Fitting a Minibinder to a Vibrio Ribonuclease

A surface that mixes hydrophobic patches with histidines, carboxylates and exposed backbone poses a chemical problem: a binder must cover the nonpolar parts while supplying partners for the polar groups it takes out of water. Here that surface belongs to a ribonuclease from Vibrio, and the binder is a 69-residue miniprotein. All structures and binding effects are computed predictions, with no experimental measurement behind them.

Target sequence: MEVIHHGGKHTVTGSCHELRDSGQAVLIDCGLFQGLDLQGKKLQGADTHPLDIEFETSHLNALLLTHTHIDHIGRLPWLLASGFNQPIYCTQATAELAPLMIEDGLKLQGLSNKQSKLILKKIHSLIAPNPYGEWFPIKSKQQKNGKDPHRPNTLHARFQPAGHILGSAYIEIKLPTKRW

Starting binder: QQRVIFDPSIEEEALEKEEKLFKKYKKLLEKYKGDPKKRKKVLKQYVKELLEVQKNHPSPLHYTIVNDN

Modelled complex:
Amino acid sequence: MEVIHHGGKHTVTGSCHELRDSGQAVLIDCGLFQGLDLQGKKLQGADTHPLDIEFETSHLNALLLTHTHIDHIGRLPWLLASGFNQPIYCTQATAELAPLMIEDGLKLQGLSNKQSKLILKKIHSLIAPNPYGEWFPIKSKQQKNGKDPHRPNTLHARFQPAGHILGSAYIEIKLPTKRW
Amino acid sequence: QQRVIFDPSIEEEALEKEEKLFKKYKKLLEKYKGDPKKRKKVLKQYVKELLEVQKNHPSPLHYTIVNDN
């Protein structure tokens, strides 16, 4: 098991964490860099956009969202632009709120109405709401056996109430039991 | 069994304000259950007030490893 921090370890904004285990990878949050963290990104180079995704995304099986905070969801448009095309798991309320918060962020970034509509349509197509308290399997891209979705190397996730924001959750990831 | 827990609720400076909004808008969404137009207006207003509270109030994420056996 390995956790890779793409934001929110050495920054206070831009929460973005990759969990790797048993040949599976998932992303937890993909947030916007703001304030001093955004200023630091701008100083890194004139030819890079500070919100560009600078890490590999083609191996990710899913994105999981904890709550509707721009520091946790705000880079979703840039994640999609990187080619991410996997389920976005979240609570029902986050599924309703996140597109609205992203829409406001895109207007502030100066994207055209046509560009914004395409991004929001893609977000809606990938969102997969799940209830609190229930374990669900995180599907692998290369799941070859559909007979048993609970194969030993499958990750499972569960949303649990975190409070203070409608739909907020802490996320539990159940790692596979090791076998010899 | 090993679990990894990703928890956004730790060290929030805007907690009191977010809880007030949560209580207010949860009641409004229940009031307009079954009215999609009013429900969407309520959600849009909630997002506007959330962004104002979240301005300069980061929400750090922490993870913990739990062994159940």
């Amino acid at each position: 098991m390995e956790v890779i921090h793409h934001g929110g370890k050495h920054t206070v904004t831009g929460s973005c964490h990759e969990l790797r285990d048993s040949g599976q990878a998932v992303l937890i949050d993909c947030g916007l860099f703001q304030g001093l963290d955004l200023q630091g990104k701008k100083l890194q180079g004139a030819d890079t956009h500070p919100l560009d995704i600078e890490f590999e995304t083609s191996h990710l099986n899913a994105l999981l969202l904890t709550h509707t905070h721009i520091d946790h969801i705000g880079r979703l448009p840039w994640l999609l632009a990187s080619g991410f095309n996997q389920p976005i798991y979240c609570t029902q309320a986050t599924a309703e709120l996140a597109p609205l918060m992203i829409e406001d962020g895109l207007k502030l970034q100066g994207l055209s109405n046509k560009q914004s509509k395409l991004i929001l349509k893609k977000i809606h197509s990938l969102i997969a709401p799940n209830p609190y308290g229930e374990w669900f399997p995180i599907k692998s891209k290369q799941q070859k056996n559909g007979k048993d979705p609970h194969r030993p190397n499958t990750l499972h996730a569960r949303f649990q109430p975190a409070g203070h924001i409608l739909g907020s959750a802490y996320i539990e990831i159940k790692l596979p039991t090791k076998r010899w | 069994q090993q679990r990894v827990i990703f928890d956004p609720s730790i060290e929030e400076e805007a907690l009191e304000k977010e809880e007030k909004l949560f209580k207010k808008y949860k009641k409004l969404l229940e009031k307009y259950k079954g009215d999609p137009k009013k429900r969407k207006k309520v959600l849009k207003q909630y997002v506007k007030e959330l962004l104002e509270v979240q301005k300069n109030h980061p929400s750090p994420l922490h993870y913990t490893i739990v062994n159940d056996n």

In the starting model, the binder's first strand pairs with the target backbone at Ile171, Ile173 and Leu175. Its two helices cover the target's His164 to Leu166 loop and a helical patch around Met101. A loop and a second strand then run past target His69 and His72 toward the target's amino terminus. Every mutation is made in the binder, on the running best.

1. F22Y/V47Y replaces Phe22, which rests on target His164 and Leu166, and Val47, which touches target Leu100 and Met101. The pair is expected to leave binding about as it is, and the starting design stays. Tyr22 adds target Ile165, while Tyr47 gives up Leu100 and hydrogen-bonds to target Asp104. The gains may simply offset the lost hydrophobic contact.

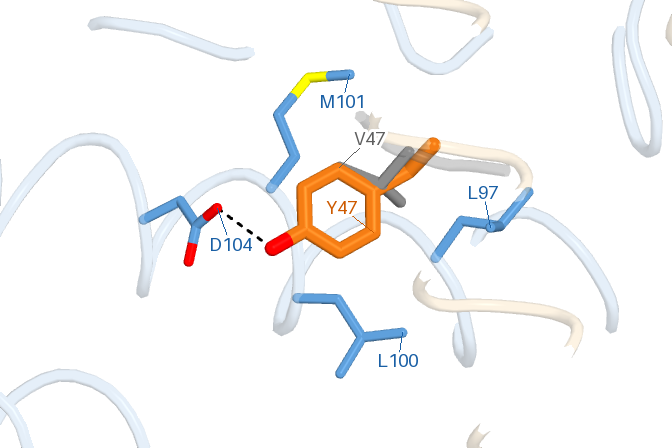
V47Y beside target Leu97, Leu100, Met101 and Asp104, with the old side chain gray, the new one orange and target residues blue. The close-ups each come from a single predicted structure, whose polar contacts are dashed; some don't hold up in repeat predictions, and the text doesn't count them.

2. E18D/K44R changes Glu18, lying against target His164 and Ile165, and Lys44, lying against target Leu100. Checked in silico, it looks like an upgrade and becomes the running best. Both positions keep their partners, and Arg44 adds a salt bridge to target Glu103. The reach of the guanidinium group is a plausible cause, although the two mutations are not tested separately.

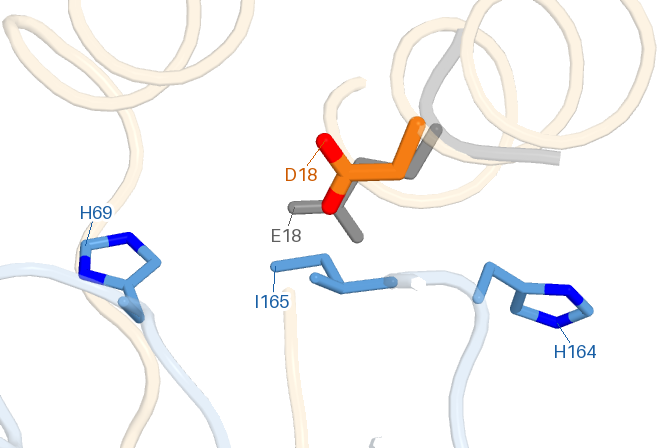
E18D with target His69, His164 and Ile165.

3. E19D/F22V/L51R alters Glu19, hydrogen-bonded to target His164; Phe22, on target His164 and Leu166; and Leu51, against target Ile70, Met101 and Asp104. Judged against the running best, the trio confers improved predicted binding and is carried forward. Arg51 forms a salt bridge with target Asp104, bonds to the backbone of Met101 and reaches Leu108. Val22 settles on target Ile165 and Leu166, while Asp19 largely withdraws. A cation should suit that acidic neighborhood, but the credit belongs to the set.

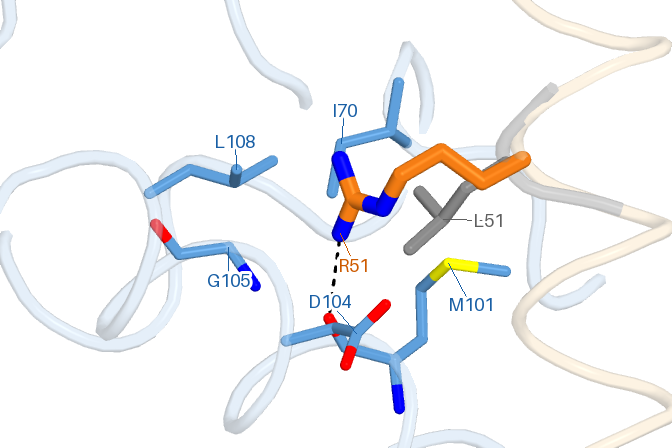
L51R with target Ile70, Met101, Asp104, Gly105 and Leu108.

4. I5V/V47F trims Ile5, which touches target Tyr170 and Glu172, and enlarges Val47, on target Leu100 and Met101. In the modelled complex, this is a strongly affinity-reducing change, and it is dropped. Val5 keeps its partners, but Phe47 trades Leu100 for target Asp104, and binder Leu50 and Arg51 each lose some packing. The ring may crowd its neighbors, though tyrosine was tolerated here in an earlier background, so size alone is an incomplete explanation.

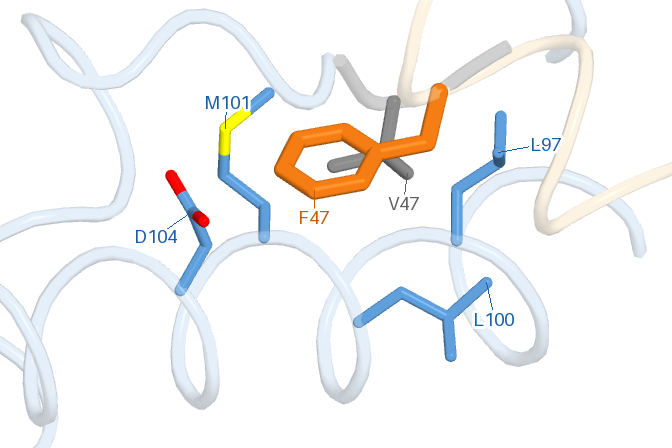
V47F with target Leu97, Leu100, Met101 and Asp104.

5. Q1L/R3Y replaces Gln1, hydrogen-bonded to target Thr177 and the Leu175 backbone, and Arg3, which pairs with target Glu172 and lies on Trp135 and Lys174. This form is predicted to grip the target less tightly and is set aside. Both new side chains still pack, but the hydrogen bonds and salt bridge disappear. Their loss probably outweighs any relief of repulsion between binder Arg3 and target Arg158.

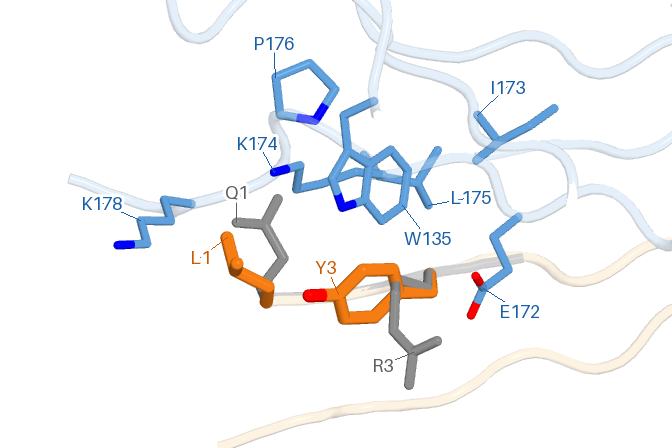
R3Y and Q1L with target Trp135, Glu172, Lys174 and Leu175.

6. K26S/P60G changes Lys26, which contacts target Leu166, and Pro60, which only grazes target Val12. The pair is expected to improve binding and joins the running best. Ser26 makes little contact, while the Gly60 backbone hydrogen-bonds to target His72. Binder Ser59 and Leu61 gain bonds to target His72 and Ser15, respectively, although binder Arg51 loses its salt bridge. Replacing proline frees an amide NH and relaxes the backbone, which may let this segment fit better; a contribution from K26S remains possible.

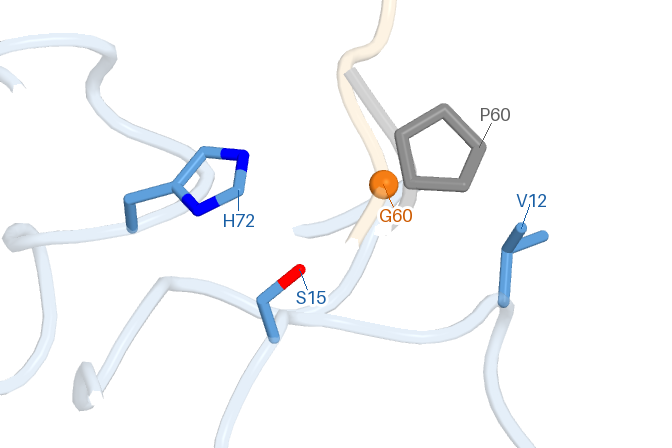
P60G with target Val12, Ser15 and His72.

7. F6E/L43S replaces Phe6, nestled among target Val3, His17, Leu19, Ile28 and Ile173, and Leu43, which skims target Glu96, Leu97 and Leu100. In silico this looks like a severe downgrade, and it is discarded. Glu6 holds no lasting contact, the binder shifts, and its backbone pairing with target Ile171 and Leu175 is lost. Ser43 remains peripheral, so the likelier cause is the cost of placing a carboxylate in a hydrophobic pocket.

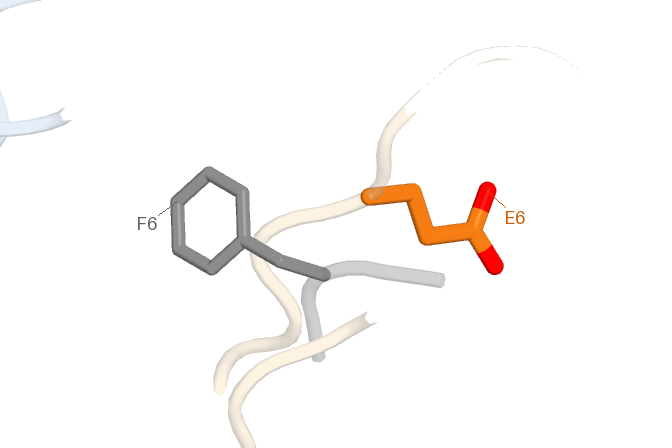
F6E, with the old binder laid onto the new pose and no target residue near enough to draw.

8. D7R/L15N changes Asp7, against target Tyr170, and Leu15, against target His164. Relative to the running best, it confers essentially no change in predicted binding and is not kept. Arg7 still lies on Tyr170, and Asn15 hydrogen-bonds to His164. Tolerance of a charge reversal suggests that the contact at position 7 depends little on charge.

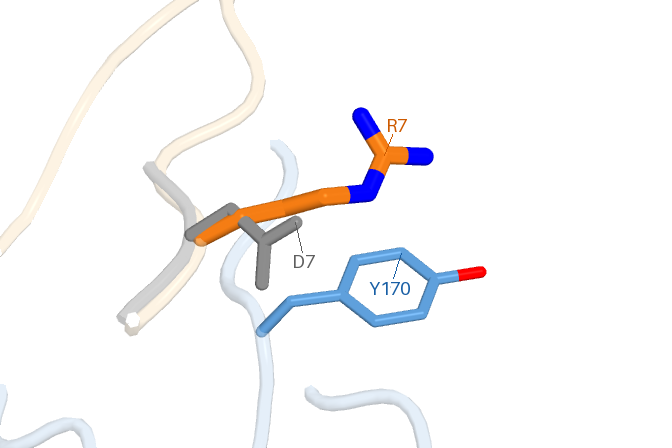
D7R with target Tyr170.

9. D18H/L43F replaces Asp18, on target His164 and Ile165, and Leu43, at the fringe of the target helix. For the computed complex, the variant is roughly affinity-neutral, so the running best stands. His18 keeps the same partners and Phe43 sits against target Glu96 and Leu97. However, binder Arg39 loses its salt bridge to Glu96, perhaps cancelling the added packing.

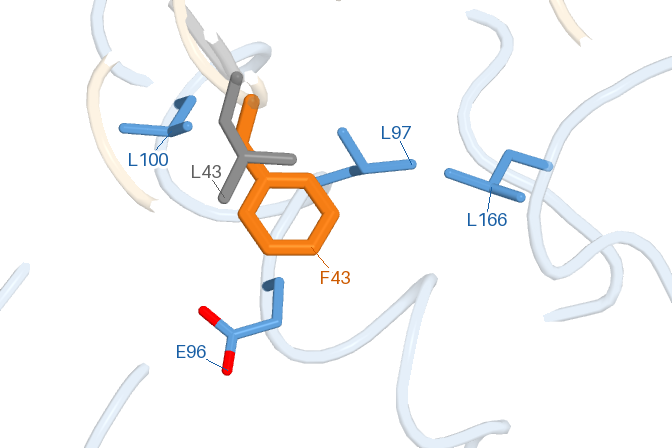
L43F with target Glu96, Leu97, Leu100 and Leu166.

10. L43M/Q54D alters the loosely engaged Leu43 and also Gln54, which touches target His69 and hydrogen-bonds to the backbones of Thr68 and Ile70. This form grips less tightly in the model and is rejected. Met43 meets target Glu96 and Leu97, but Asp54 loses the Thr68 bond and sits near target Asp71. The backbones of binder His57 and Ser59 also lose their bonds to target His69 and His72. A shorter side chain and repulsion between carboxylates may both unsettle this loop.

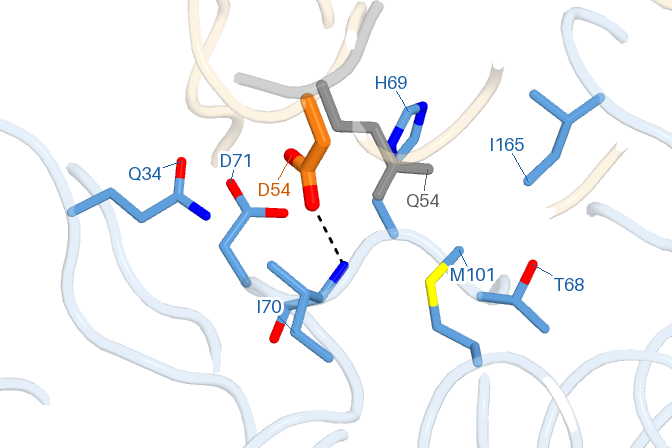
Q54D with target Thr68, His69, Ile70 and Asp71.

11. L15N/V53I/Q54D changes Leu15, on target His164; Val53, which has no regular partner; and Gln54, bonded to the target backbone. The combination is expected to weaken binding and is not adopted. Asn15 bonds to target His164, and Ile53 brushes target His69. Asp54 also bonds to His69 but again lies near target Asp71, and the same loop bonds break. The recurrence points toward Q54D without isolating it.

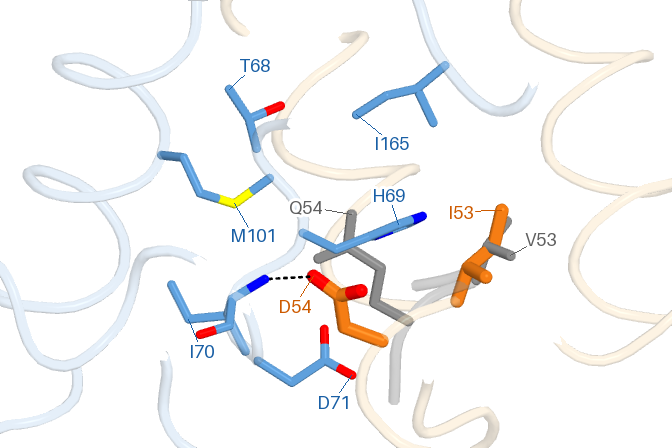
Q54D and V53I with target Thr68, His69, Ile70 and Asp71.

12. L15N/L43M replaces Leu15, against target His164, and Leu43, just within reach of the target helix. Checked computationally, the pair looks like a large downgrade and is dropped. Asn15 nearly leaves His164, Met43 contacts target Glu96 and Leu97, and binder His57, Ser59 and Leu61 lose backbone hydrogen bonds to the target. Both mutations have appeared in less damaging combinations, and their local contacts do not explain so large an effect.

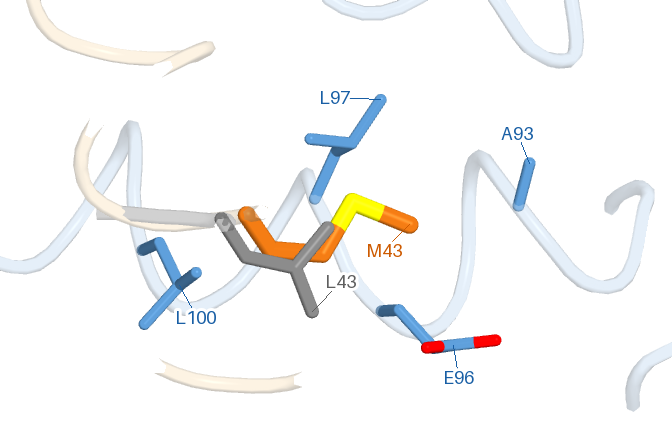
L43M with target Ala93, Glu96, Leu97 and Leu100.

13. L15N/V22L changes Leu15, on target His164, and Val22, on target Ile165 and Leu166. Judged against the running best, it confers about the same predicted binding, and nothing is carried forward. Asn15 stays on His164, and Leu22 exchanges Ile165 for His164. This target loop seems to accept several packing arrangements.

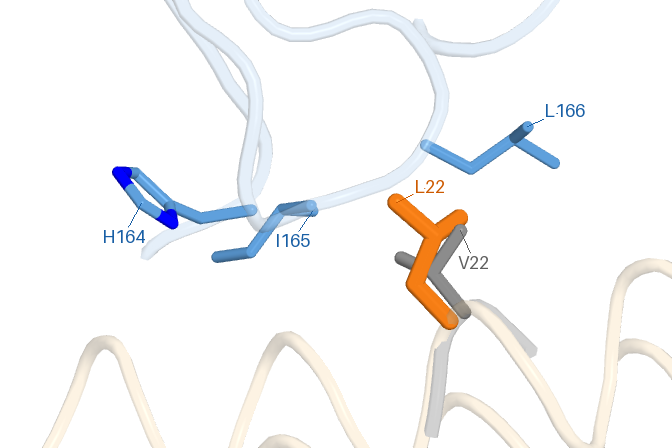
V22L with target His164, Ile165 and Leu166.

14. Q54M/Y63G replaces Gln54, bonded to the backbones of target Thr68 and Ile70, and Tyr63, which covers target Val3 and His17. In the modelled complex, the variant is affinity-reducing and is left behind. Met54 touches target His69 and Met101 but cannot reproduce the amide's hydrogen bonds, and Gly63 offers no side chain for packing. Either loss could account for the result.

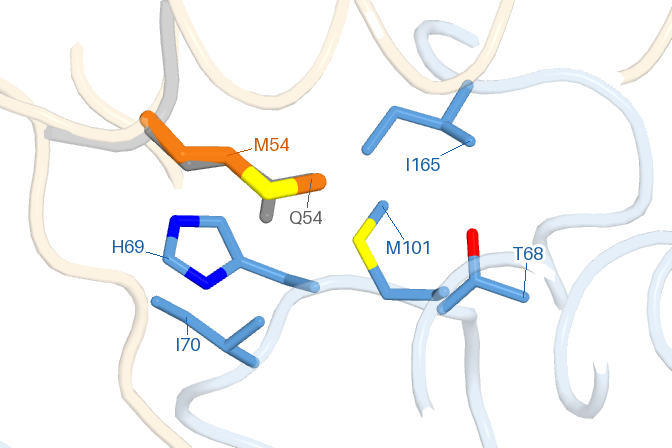
Q54M with target Thr68, His69, Ile70, Met101 and Ile165.

15. L43F/Q54G/P58A alters the peripheral Leu43, the backbone-binding Gln54, and Pro58, which rests on target Gln34. This form is predicted to hold the target less tightly, so the running best remains. Phe43 meets target Glu96 and Leu97, but Gly54 and Ala58 make only glancing contact, and binder His57 and Ser59 again lose backbone bonds. Removing both the amide and proline's rigidity may leave the loop poorly positioned.

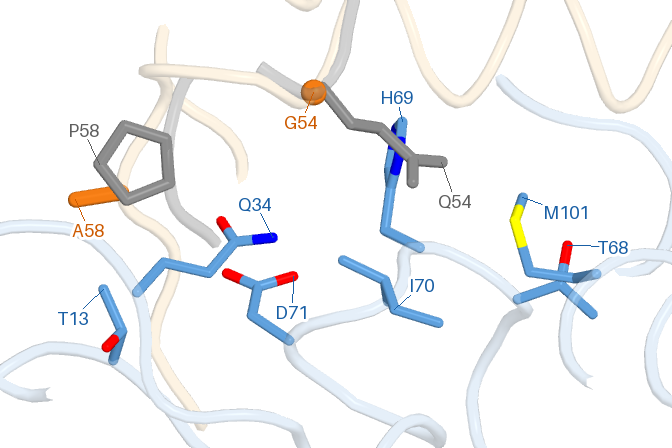
Q54G and P58A with target Gln34, Thr68, His69, Ile70 and Asp71.

16. R3N/D18L replaces Arg3, paired with target Glu172 beside Trp135 and Lys174, and Asp18, on target His164 and Ile165. It is expected to leave binding much as it is and is not retained. Asn3 keeps only Lys174, while Leu18 keeps both partners. The salt bridge thus appears dispensable here, hinting that Gln1 mattered in trial 5, unless Leu18 is compensating.

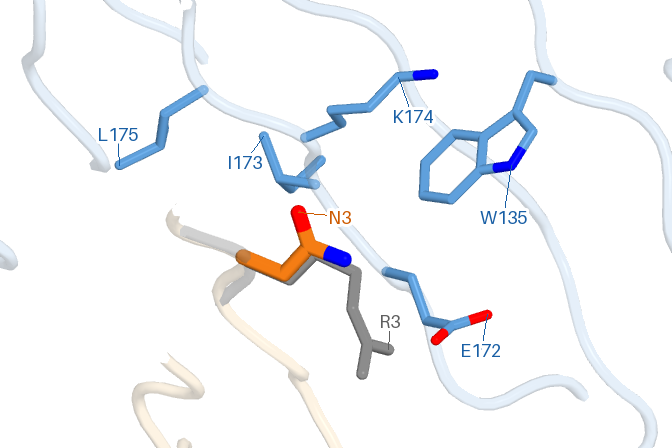
R3N with target Trp135, Glu172, Ile173, Lys174 and Leu175.

17. V22K/R44K/R51L changes Val22, on target Ile165 and Leu166; Arg44, paired with target Glu103; and Arg51, against target Met101 and Asp104. In silico it looks like a wash, leaving the running best in place. Lys22 lies along target His164 and Leu166, while Lys44 and Leu51 preserve packing but lose the arginines' polar bonds. Either those bonds are worth less than trials 2 and 3 suggest, or Lys22 makes up the difference.

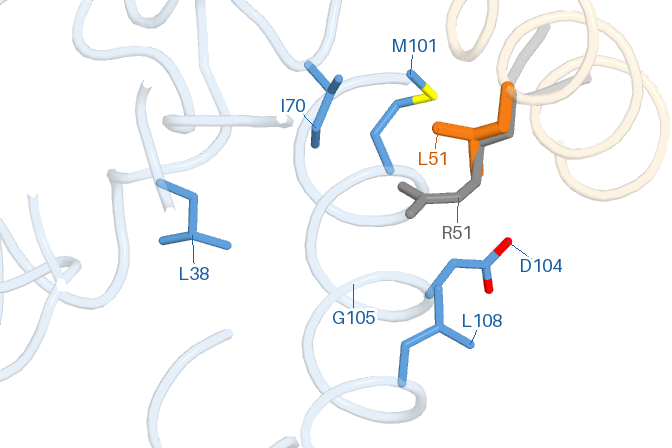
R51L with target Ile70, Met101, Asp104 and Leu108.

The overall best is the design from trial 6, carrying E18D/E19D/F22V/K26S/K44R/L51R/P60G. It is predicted to bind far better than the starting design, and its interface is modelled with confidence.

Final binder: QQRVIFDPSIEEEALEKDDKLVKKYSKLLEKYKGDPKKRKKVLRQYVKELREVQKNHPSGLHYTIVNDN

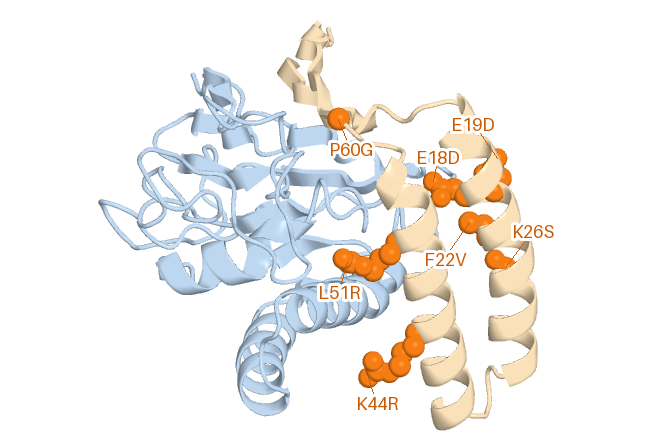
The final complex, with the target pale blue, the binder pale orange and side chains that differ from the start as orange spheres.

For this target, the predictions favor a paired first strand with a large hydrophobic anchor, binder Phe6, in the pocket around target Leu19, Ile28 and Ile173. They favor a neutral amide at binder position 54 to bond with the target backbone, and a segment from binder His57 to Leu61, including Gly60, whose backbone can meet target His69, His72 and Ser15. Binder Gln1, the compact Val47 and the aromatic Tyr63 also appear worth keeping. Each of these preferences is inferred from mutations made in combination.

Arginines at binder positions 44 and 51 suit target Glu103 and Asp104 but seem replaceable, and positions 7, 18 and 22 accept varied chemistry. Extra packing at position 43 brings no evident benefit. The predictions disfavor an acid in the hydrophobic pocket or beside target Asp71, the pairs I5V/V47F and L15N/L43M, and changes that cost the binder's loop its backbone hydrogen bonds to the target histidines.